Target, an ACT domain-containing protein: MQEFNVSLADKPGELAEVASAVGENGINILGCVGMGRSSASVTMVTDDEEATAKVLKDMGRDFEANELLLTTLSNEPGALAKMATKLSDAGINIISFYIMKMEMDAADVALTTDNPEKTKEILGI

Starting antibody Fv: VH: EVQLQQSGPELVKPGASVKISCKASGYDFTKDKFNWVKQSHGKNLEWIGLIIPFVGLTRYNQKFKGKATLTVDKSSRTAYMELLSLTSEDSAVYYCARSEMSKSRLDVWGAGTTVTVSS VL: DIQMTQTTSSLSASLGDRVTISCRASQDINGLLHWYQQKPDGTVNLLIFYANKLQSGVPSRFSGSGSGTDYSLTISNLEQEDIATYFCQQVHSKSYTFGGGTKLEIK

Here is the predicted structure of the unmutated complex.
Amino acid sequence: MQEFNVSLADKPGELAEVASAVGENGINILGCVGMGRSSASVTMVTDDEEATAKVLKDMGRDFEANELLLTTLSNEPGALAKMATKLSDAGINIISFYIMKMEMDAADVALTTDNPEKTKEILGI
Amino acid sequence: EVQLQQSGPELVKPGASVKISCKASGYDFTKDKFNWVKQSHGKNLEWIGLIIPFVGLTRYNQKFKGKATLTVDKSSRTAYMELLSLTSEDSAVYYCARSEMSKSRLDVWGAGTTVTVSS
Amino acid sequence: DIQMTQTTSSLSASLGDRVTISCRASQDINGLLHWYQQKPDGTVNLLIFYANKLQSGVPSRFSGSGSGTDYSLTISNLEQEDIATYFCQQVHSKSYTFGGGTKLEIK
């Protein structure tokens, strides 16, 4: 599964243009973060990654696709800290992290790291 | 490897409801999209809707809003479709089909569940 | 909703023939179209995705083509096991739709 990082010009309407094109092609955005601090970009996770890549290429947009890992944490205090410490002890950096769904006793989460294969081993996924 | 097992045939009366099941095996159920498809008179296929367990998203064909309700039970790895207020128009074969959560193509189909609505 | 039209509902051909099945969308669907095979016993298989990409495990005698509103599925060197009904599906809109199907018989 992939996370898309799309470069935007720092001007009004850029995110709306990308999101509209994705939506017009029947693609759901499952997670999205717009960033406009040092450089403008949007990070998105969709329910049709092949169609998303095609839409972005057809628009002429620069983007990167990164492996997105899915796992479930207990919905208890310190669960994220435990996972983060486990990865840190193995020398792995978490690049991005999303809460995709929150339930009473669990949270379904997605992340990207600088070592996806080792992350899968450590998390048992 | 990936398999979808659907519940058996249903014979029901007009005005009743029915809940049919689709059990997934051989993989992590929560990382898929589950689609439901109606086949009328052995020919026409209609997409009913989908559910994405990992994010709790449902999407329905407008025609089936109020007719069909899609749910999942993660612990039993089972997707469900409930059909309400049945009429003879609802007599059909109902398929569950899955795609990976980040894809649209239905690469695994169940064998179908026949629903017969008769007085 | 996007309507998908398969104008040929039934088709007869001989073993070894080249067969083309057409599908037309009511609007441009940007190649966001899949092809399915339904065997006489009801078993449904994915054949082609995104108009022209072959699903893993599907024989190379199956191919897809098209763009915009016009798409086709081609079966070269027709075999007995290809007796089935073939459906196109658009995935361009929020509400997916299927074509009416083309039943292929071997004479």

All structures described here were computed models, and the binding outcomes drawn from them were predictions rather than measurements.

## Variant 1: L:H92R

The light-chain swap L:H92R (each chain is numbered sequentially) was predicted to improve binding. In CDR-L3, L:His92 had rested against target Asn25 and shared a backbone hydrogen bond with target Gly26 (target residues carry no chain prefix). Arginine kept both contacts and added a hydrogen bond to Asn25, plausibly through its longer reach. This variant became the incumbent.

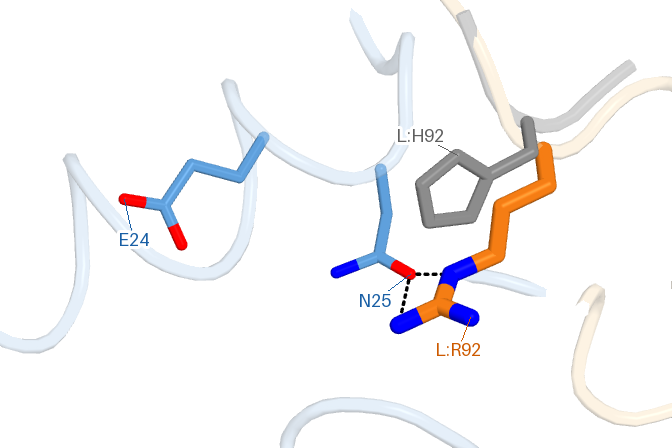
L:H92R beside target Glu24 and Asn25, with the old side chain gray, the new one orange and target residues blue. Throughout, dashed lines are the polar contacts of just the one model drawn; some don't hold up in repeat predictions, and the text doesn't count them.

## Variant 2: H:P53Y

Predicted affinity fell with H:P53Y, in heavy-chain CDR-H2. Both proline and tyrosine only grazed Lys101. Although contacts formed elsewhere, neighboring H:Phe54 lost Val109, and H:Val55 lost Leu30 and Met100, suggesting that the bulky ring disturbed the loop's hydrophobic packing. The incumbent stayed.

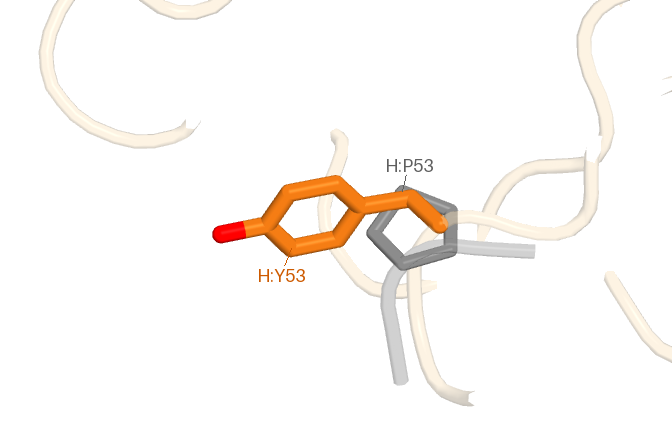
The H:P53Y site, with no target residue near enough to be drawn.

## Variant 3: H:L57S and L:L32F

Pairing H:L57S with L:L32F made the modelled interaction far weaker, and neither swap was kept. H:Leu57 in CDR-H2 had lain against Asn28, and L:Leu32 in CDR-L1 against Ala51. The variant could not be placed reliably on the target, so its contacts offered no explanation, and neither swap could be singled out.

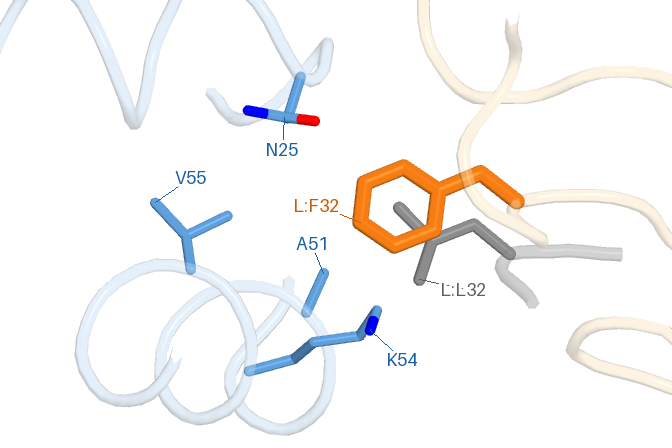
L:L32F near target Asn25, Ala51, Lys54 and Val55.

## Variant 4: H:S102V

H:S102V, in CDR-H3, was predicted to impair binding and was discarded. Valine preserved the packing against Met1 and Glu49 and the backbone hydrogen bond with Glu49, but lacked the hydroxyl through which serine also bonded to that residue. This loss probably mattered, although adjacent H:Met101 also came away from Leu70.

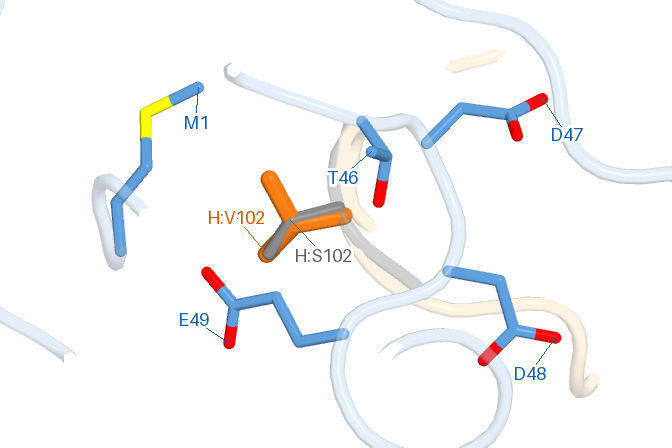
H:S102V among target Met1, Asp47, Asp48 and Glu49.

## Variant 5: H:K33H

Predicted binding was much weaker after the CDR-H1 swap H:K33H, and the incumbent stood. H:Lys33 had packed against Asp47, forming a salt bridge with its carboxylate and a hydrogen bond to its backbone. The variant yielded no dependable pose. Histidine, shorter and mostly uncharged, presumably could not replace this anchor.

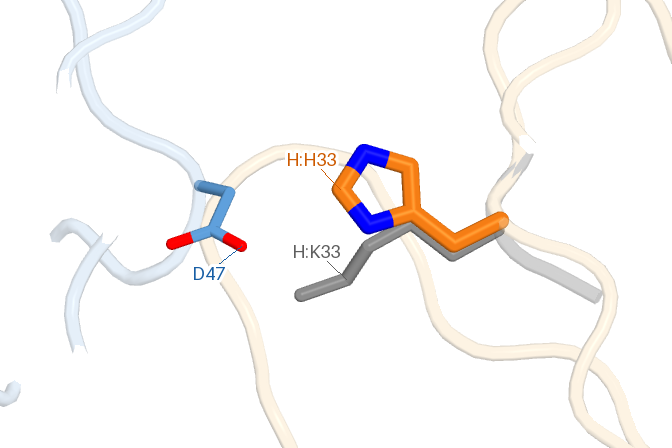
H:K33H beside target Asp47, with the variant laid onto the incumbent's pose.

## Variant 6: H:V55Y and L:L32S

The modelled interaction weakened when H:V55Y was combined with L:L32S. In CDR-H2, tyrosine retained valine's contact with Leu30 and bonded to its backbone but lost Met100, while H:Phe54 gave up Leu70 and Val109 for Lys101. The small L:Ser32 lost Ala51 and merely brushed Lys54. Poorer nonpolar packing at either site could have been responsible, and both swaps were dropped.

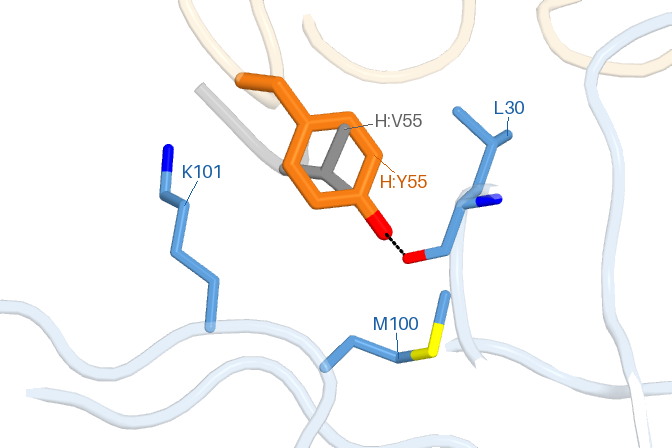
H:V55Y with target Leu30, Met100 and Lys101.

## Variant 7: H:M101I and H:S104R

With two CDR-H3 swaps, H:M101I and H:S104R, predicted affinity rose. Isoleucine covered Met1, Leu30 and Leu70, as methionine had. H:Ser104 had offered a hydrogen bond to Asp48, whereas arginine packed against that residue, formed a salt bridge with it and bonded to the backbones of Asn25 and Gly26. A guanidinium group suits such a cluster of oxygen atoms, but the swaps were not tested separately. Both entered the incumbent.

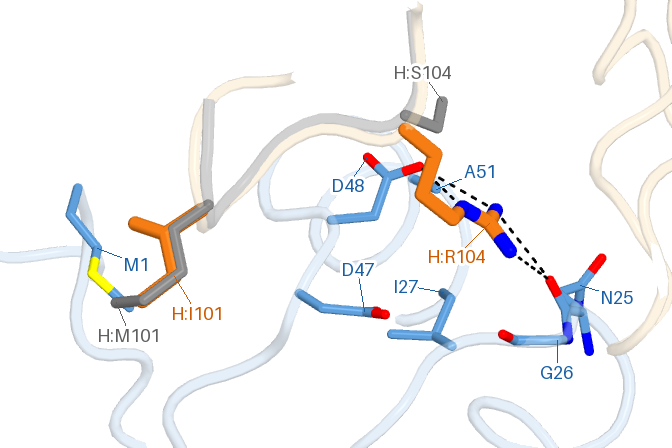
H:M101I and H:S104R with target Met1, Asn25, Gly26 and Asp48.

## Variant 8: H:K103Q and L:R92N

Together, H:K103Q and L:R92N were predicted to impair binding. In CDR-H3, neutral glutamine kept the backbone hydrogen bond with Asp47 but lost lysine's salt bridge to Glu49. The shorter L:Asn92 scarcely reached Glu24, Asn25 and Gly26, all of which arginine had hydrogen-bonded in the incumbent. Either loss may have contributed, and the pair was set aside.

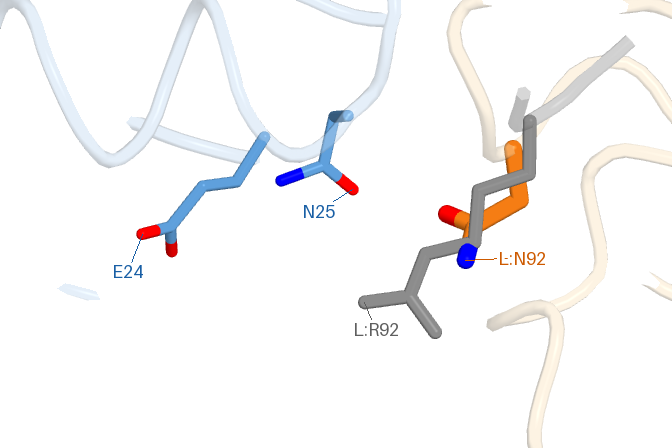
L:R92N next to target Glu24 and Asn25.

## Variant 9: H:F54Y and H:K103H

Predicted affinity fell sharply with H:F54Y and H:K103H, leaving the incumbent in place. H:Tyr54 still lay against Leu70, Met100 and Asp108, but exchanged packing against Val109 for a hydrogen bond to its backbone. H:His103 held Asp47 through the backbone, while Glu49 lost both the salt bridge and its hydrogen bond from the H:Ser102 side chain. A hydroxyl in a largely nonpolar patch, a less well paired Glu49, or both could explain the fall.

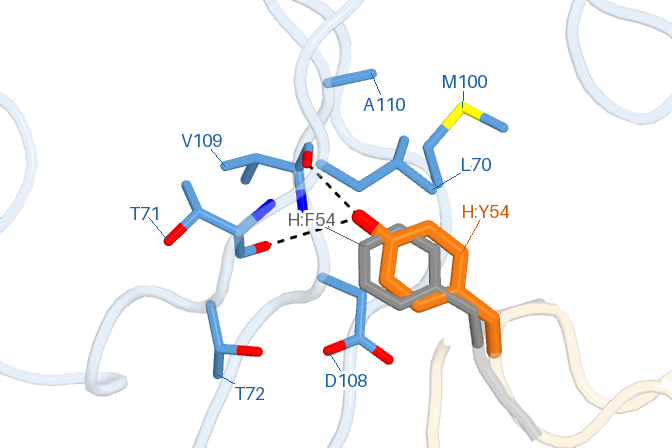
H:F54Y among target Leu70, Met100, Asp108 and Val109.

## Variant 10: L:L32F

On its own, L:L32F left predicted binding essentially unchanged and was not adopted. Leucine had touched Asn25 in this incumbent, and phenylalanine also reached Ala51 and Lys54. The salt bridge between H:Lys103 and Glu49 disappeared, perhaps offsetting the broader packing. The result cast suspicion on H:L57S in variant 3, though the background there differed.

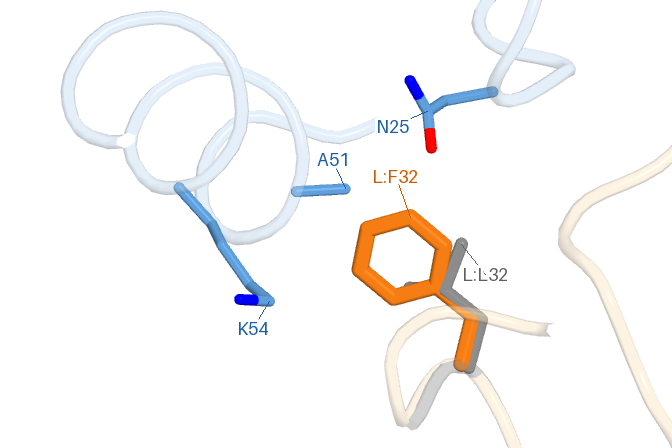
L:L32F alongside target Asn25, Ala51 and Lys54.

## Variant 11: H:K103Y and H:R104H

The combination of H:K103Y and H:R104H greatly weakened the modelled interaction and was rejected. H:Tyr103 kept only the backbone bond with Asp47, and H:His104 made just glancing contact with Asp47 and Asp48. The salt bridges from these positions to Glu49 and Asp48 vanished, as did that from H:Arg105 to Glu50. Removing positive charge opposite this acidic stretch was the likely cause.

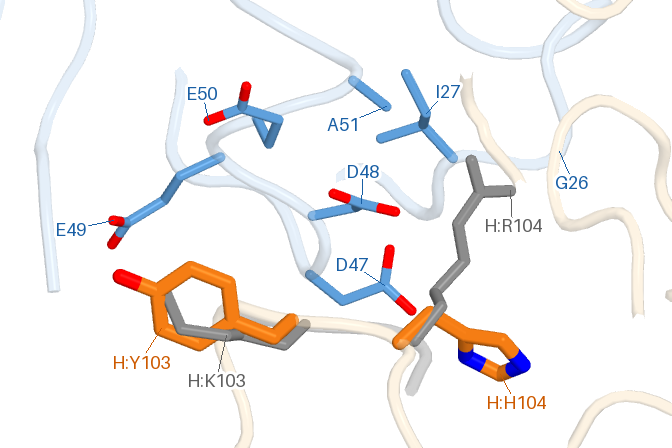
H:K103Y and H:R104H with target Asp47, Asp48, Glu49 and Glu50.

## Variant 12: H:P53L and L:L32F

Predicted binding was stronger with H:P53L and L:L32F, and both were carried forward. Where proline had only skimmed Lys101 and Asp108, H:Leu53 made a backbone hydrogen bond to Lys101, and H:Lys31 gained a bond to the Leu70 backbone. L:Phe32 again spanned Asn25, Ala51 and Lys54. Because L:L32F alone had been neutral, the gain appeared to depend on H:P53L. Removing proline frees a backbone amide, but tyrosine had done that too, so leucine's smaller size may have mattered.

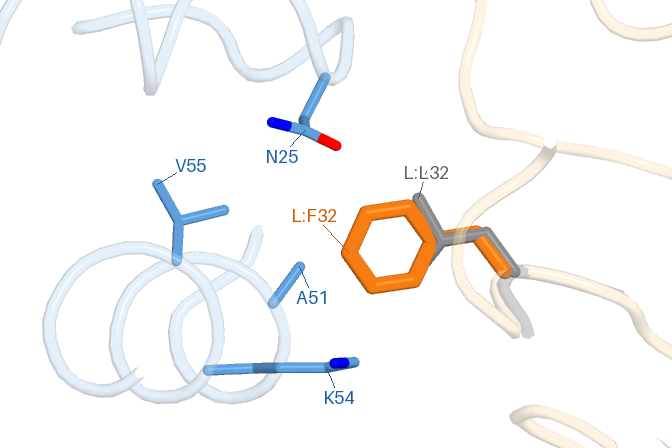
L:L32F with target Asn25, Ala51, Lys54 and Val55.

## Variant 13: L:F32M and L:R92H

Introducing L:F32M with L:R92H lowered predicted affinity. Methionine retained Asn25 and Ala51 but lost the ring's contact with Lys54. Histidine kept the Asn25 packing and the Gly26 backbone bond, but hydrogen-bonded to the Glu24 backbone instead of Asn25. The light chain's fit against these helices seemed poorer, although each swap's share was unresolved. The incumbent was retained.

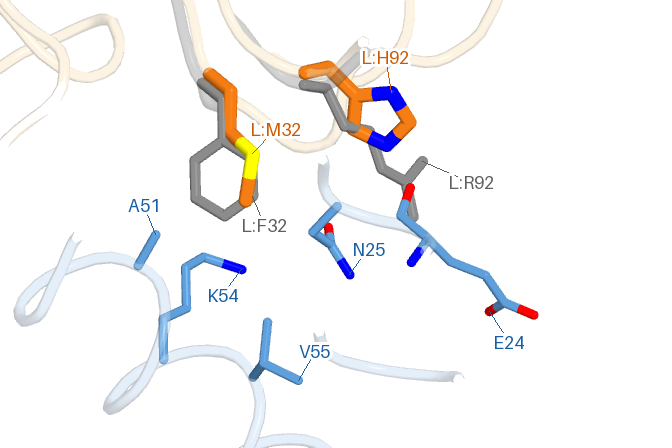
L:F32M and L:R92H near target Glu24, Asn25, Ala51 and Lys54.

## Variant 14: H:F54L

The modelled interaction got weaker with H:F54L, which was not kept. Leucine still met Leu70, Met100 and Asp108 but missed Thr71 and Val109, and the hydrogen bonds from H:Lys31 to Leu70 and H:Leu53 to Lys101 were lost. The broader phenyl ring apparently filled this patch better and helped position nearby residues.

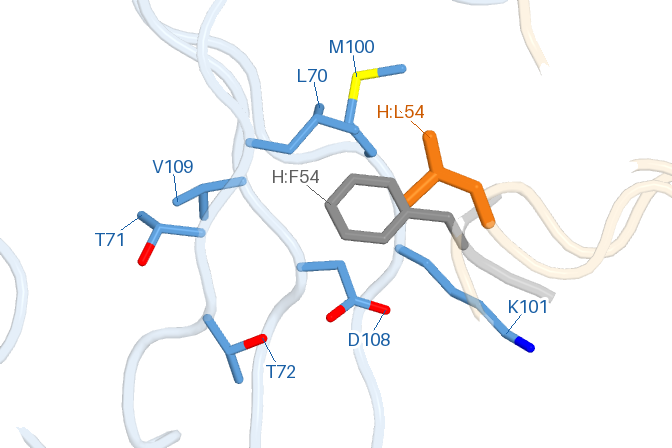
H:F54L amid target Leu70, Thr71, Met100, Asp108 and Val109.

## Variant 15: H:R104Y

H:R104Y was predicted to impair binding severely, and the incumbent remained. Arginine had linked Asp48 with the backbones of Asn25 and Gly26, whereas the tyrosine variant found no trustworthy placement. An uncharged ring probably could not reproduce that network, consistent with the sparse contacts of histidine at this position.

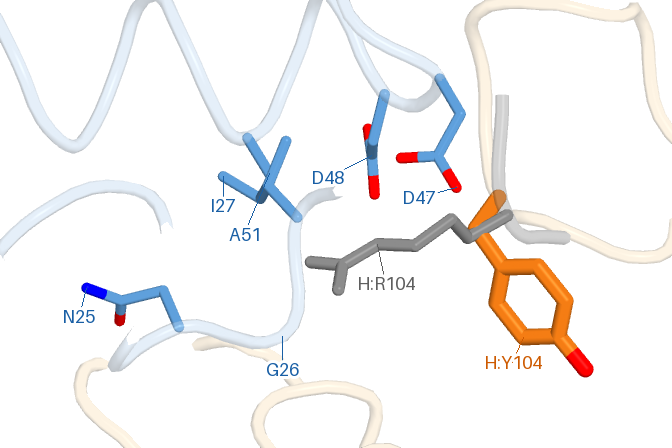
H:R104Y with target Asn25, Gly26, Asp47 and Asp48.

## Final design and target preferences

Variant 12 was the best overall, with far stronger predicted binding than the starting Fv and a confidently modelled interface. It carried H:P53L, H:M101I, H:S104R, L:L32F and L:H92R.

Final sequence: VH: EVQLQQSGPELVKPGASVKISCKASGYDFTKDKFNWVKQSHGKNLEWIGLIILFVGLTRYNQKFKGKATLTVDKSSRTAYMELLSLTSEDSAVYYCARSEISKRRLDVWGAGTTVTVSS VL: DIQMTQTTSSLSASLGDRVTISCRASQDINGFLHWYQQKPDGTVNLLIFYANKLQSGVPSRFSGSGSGTDYSLTISNLEQEDIATYFCQQVRSKSYTFGGGTKLEIK

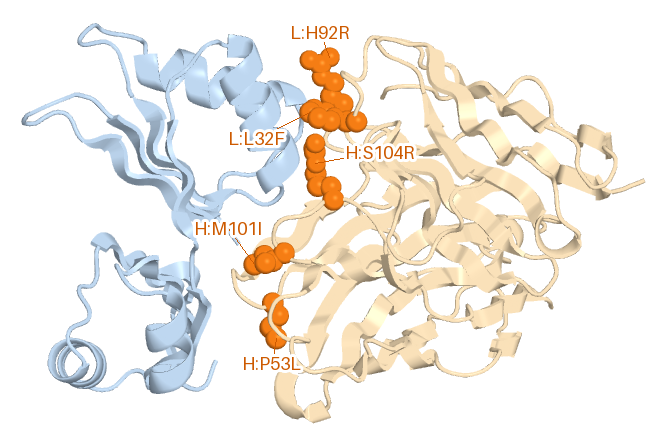
The whole final complex, with the target pale blue, the binder pale orange and side chains that differ from the start as orange spheres.

The predictions favored long, positively charged side chains facing the acidic stretch from Asp47 to Glu50, especially H:Lys33 at Asp47 and H:Arg104 at Asp48, with the H:Ser102 hydroxyl at Glu49. H:Arg105 paired with Glu50 but was never varied. Support for H:Lys103 was less certain, since it was replaced only in double swaps and its salt bridge was absent from the final model.

On the strand surface around Leu70, Met100 and Val109, the models preferred nonpolar residues: H:Phe54, flanked by aliphatic H:Leu53 and H:Val55, with H:Ile101 also contacting Leu70. Around Asn25 they favored a long hydrogen-bond donor, L:Arg92, and accepted leucine or phenylalanine at L:32.

The single swaps to avoid, by these predictions, were rings in place of H:Lys33 or H:Arg104, valine at H:102, tyrosine at H:53 and leucine at H:54. Tyrosine at H:54 or H:55 and serine at H:57 were also disfavored, though only in combination with other swaps.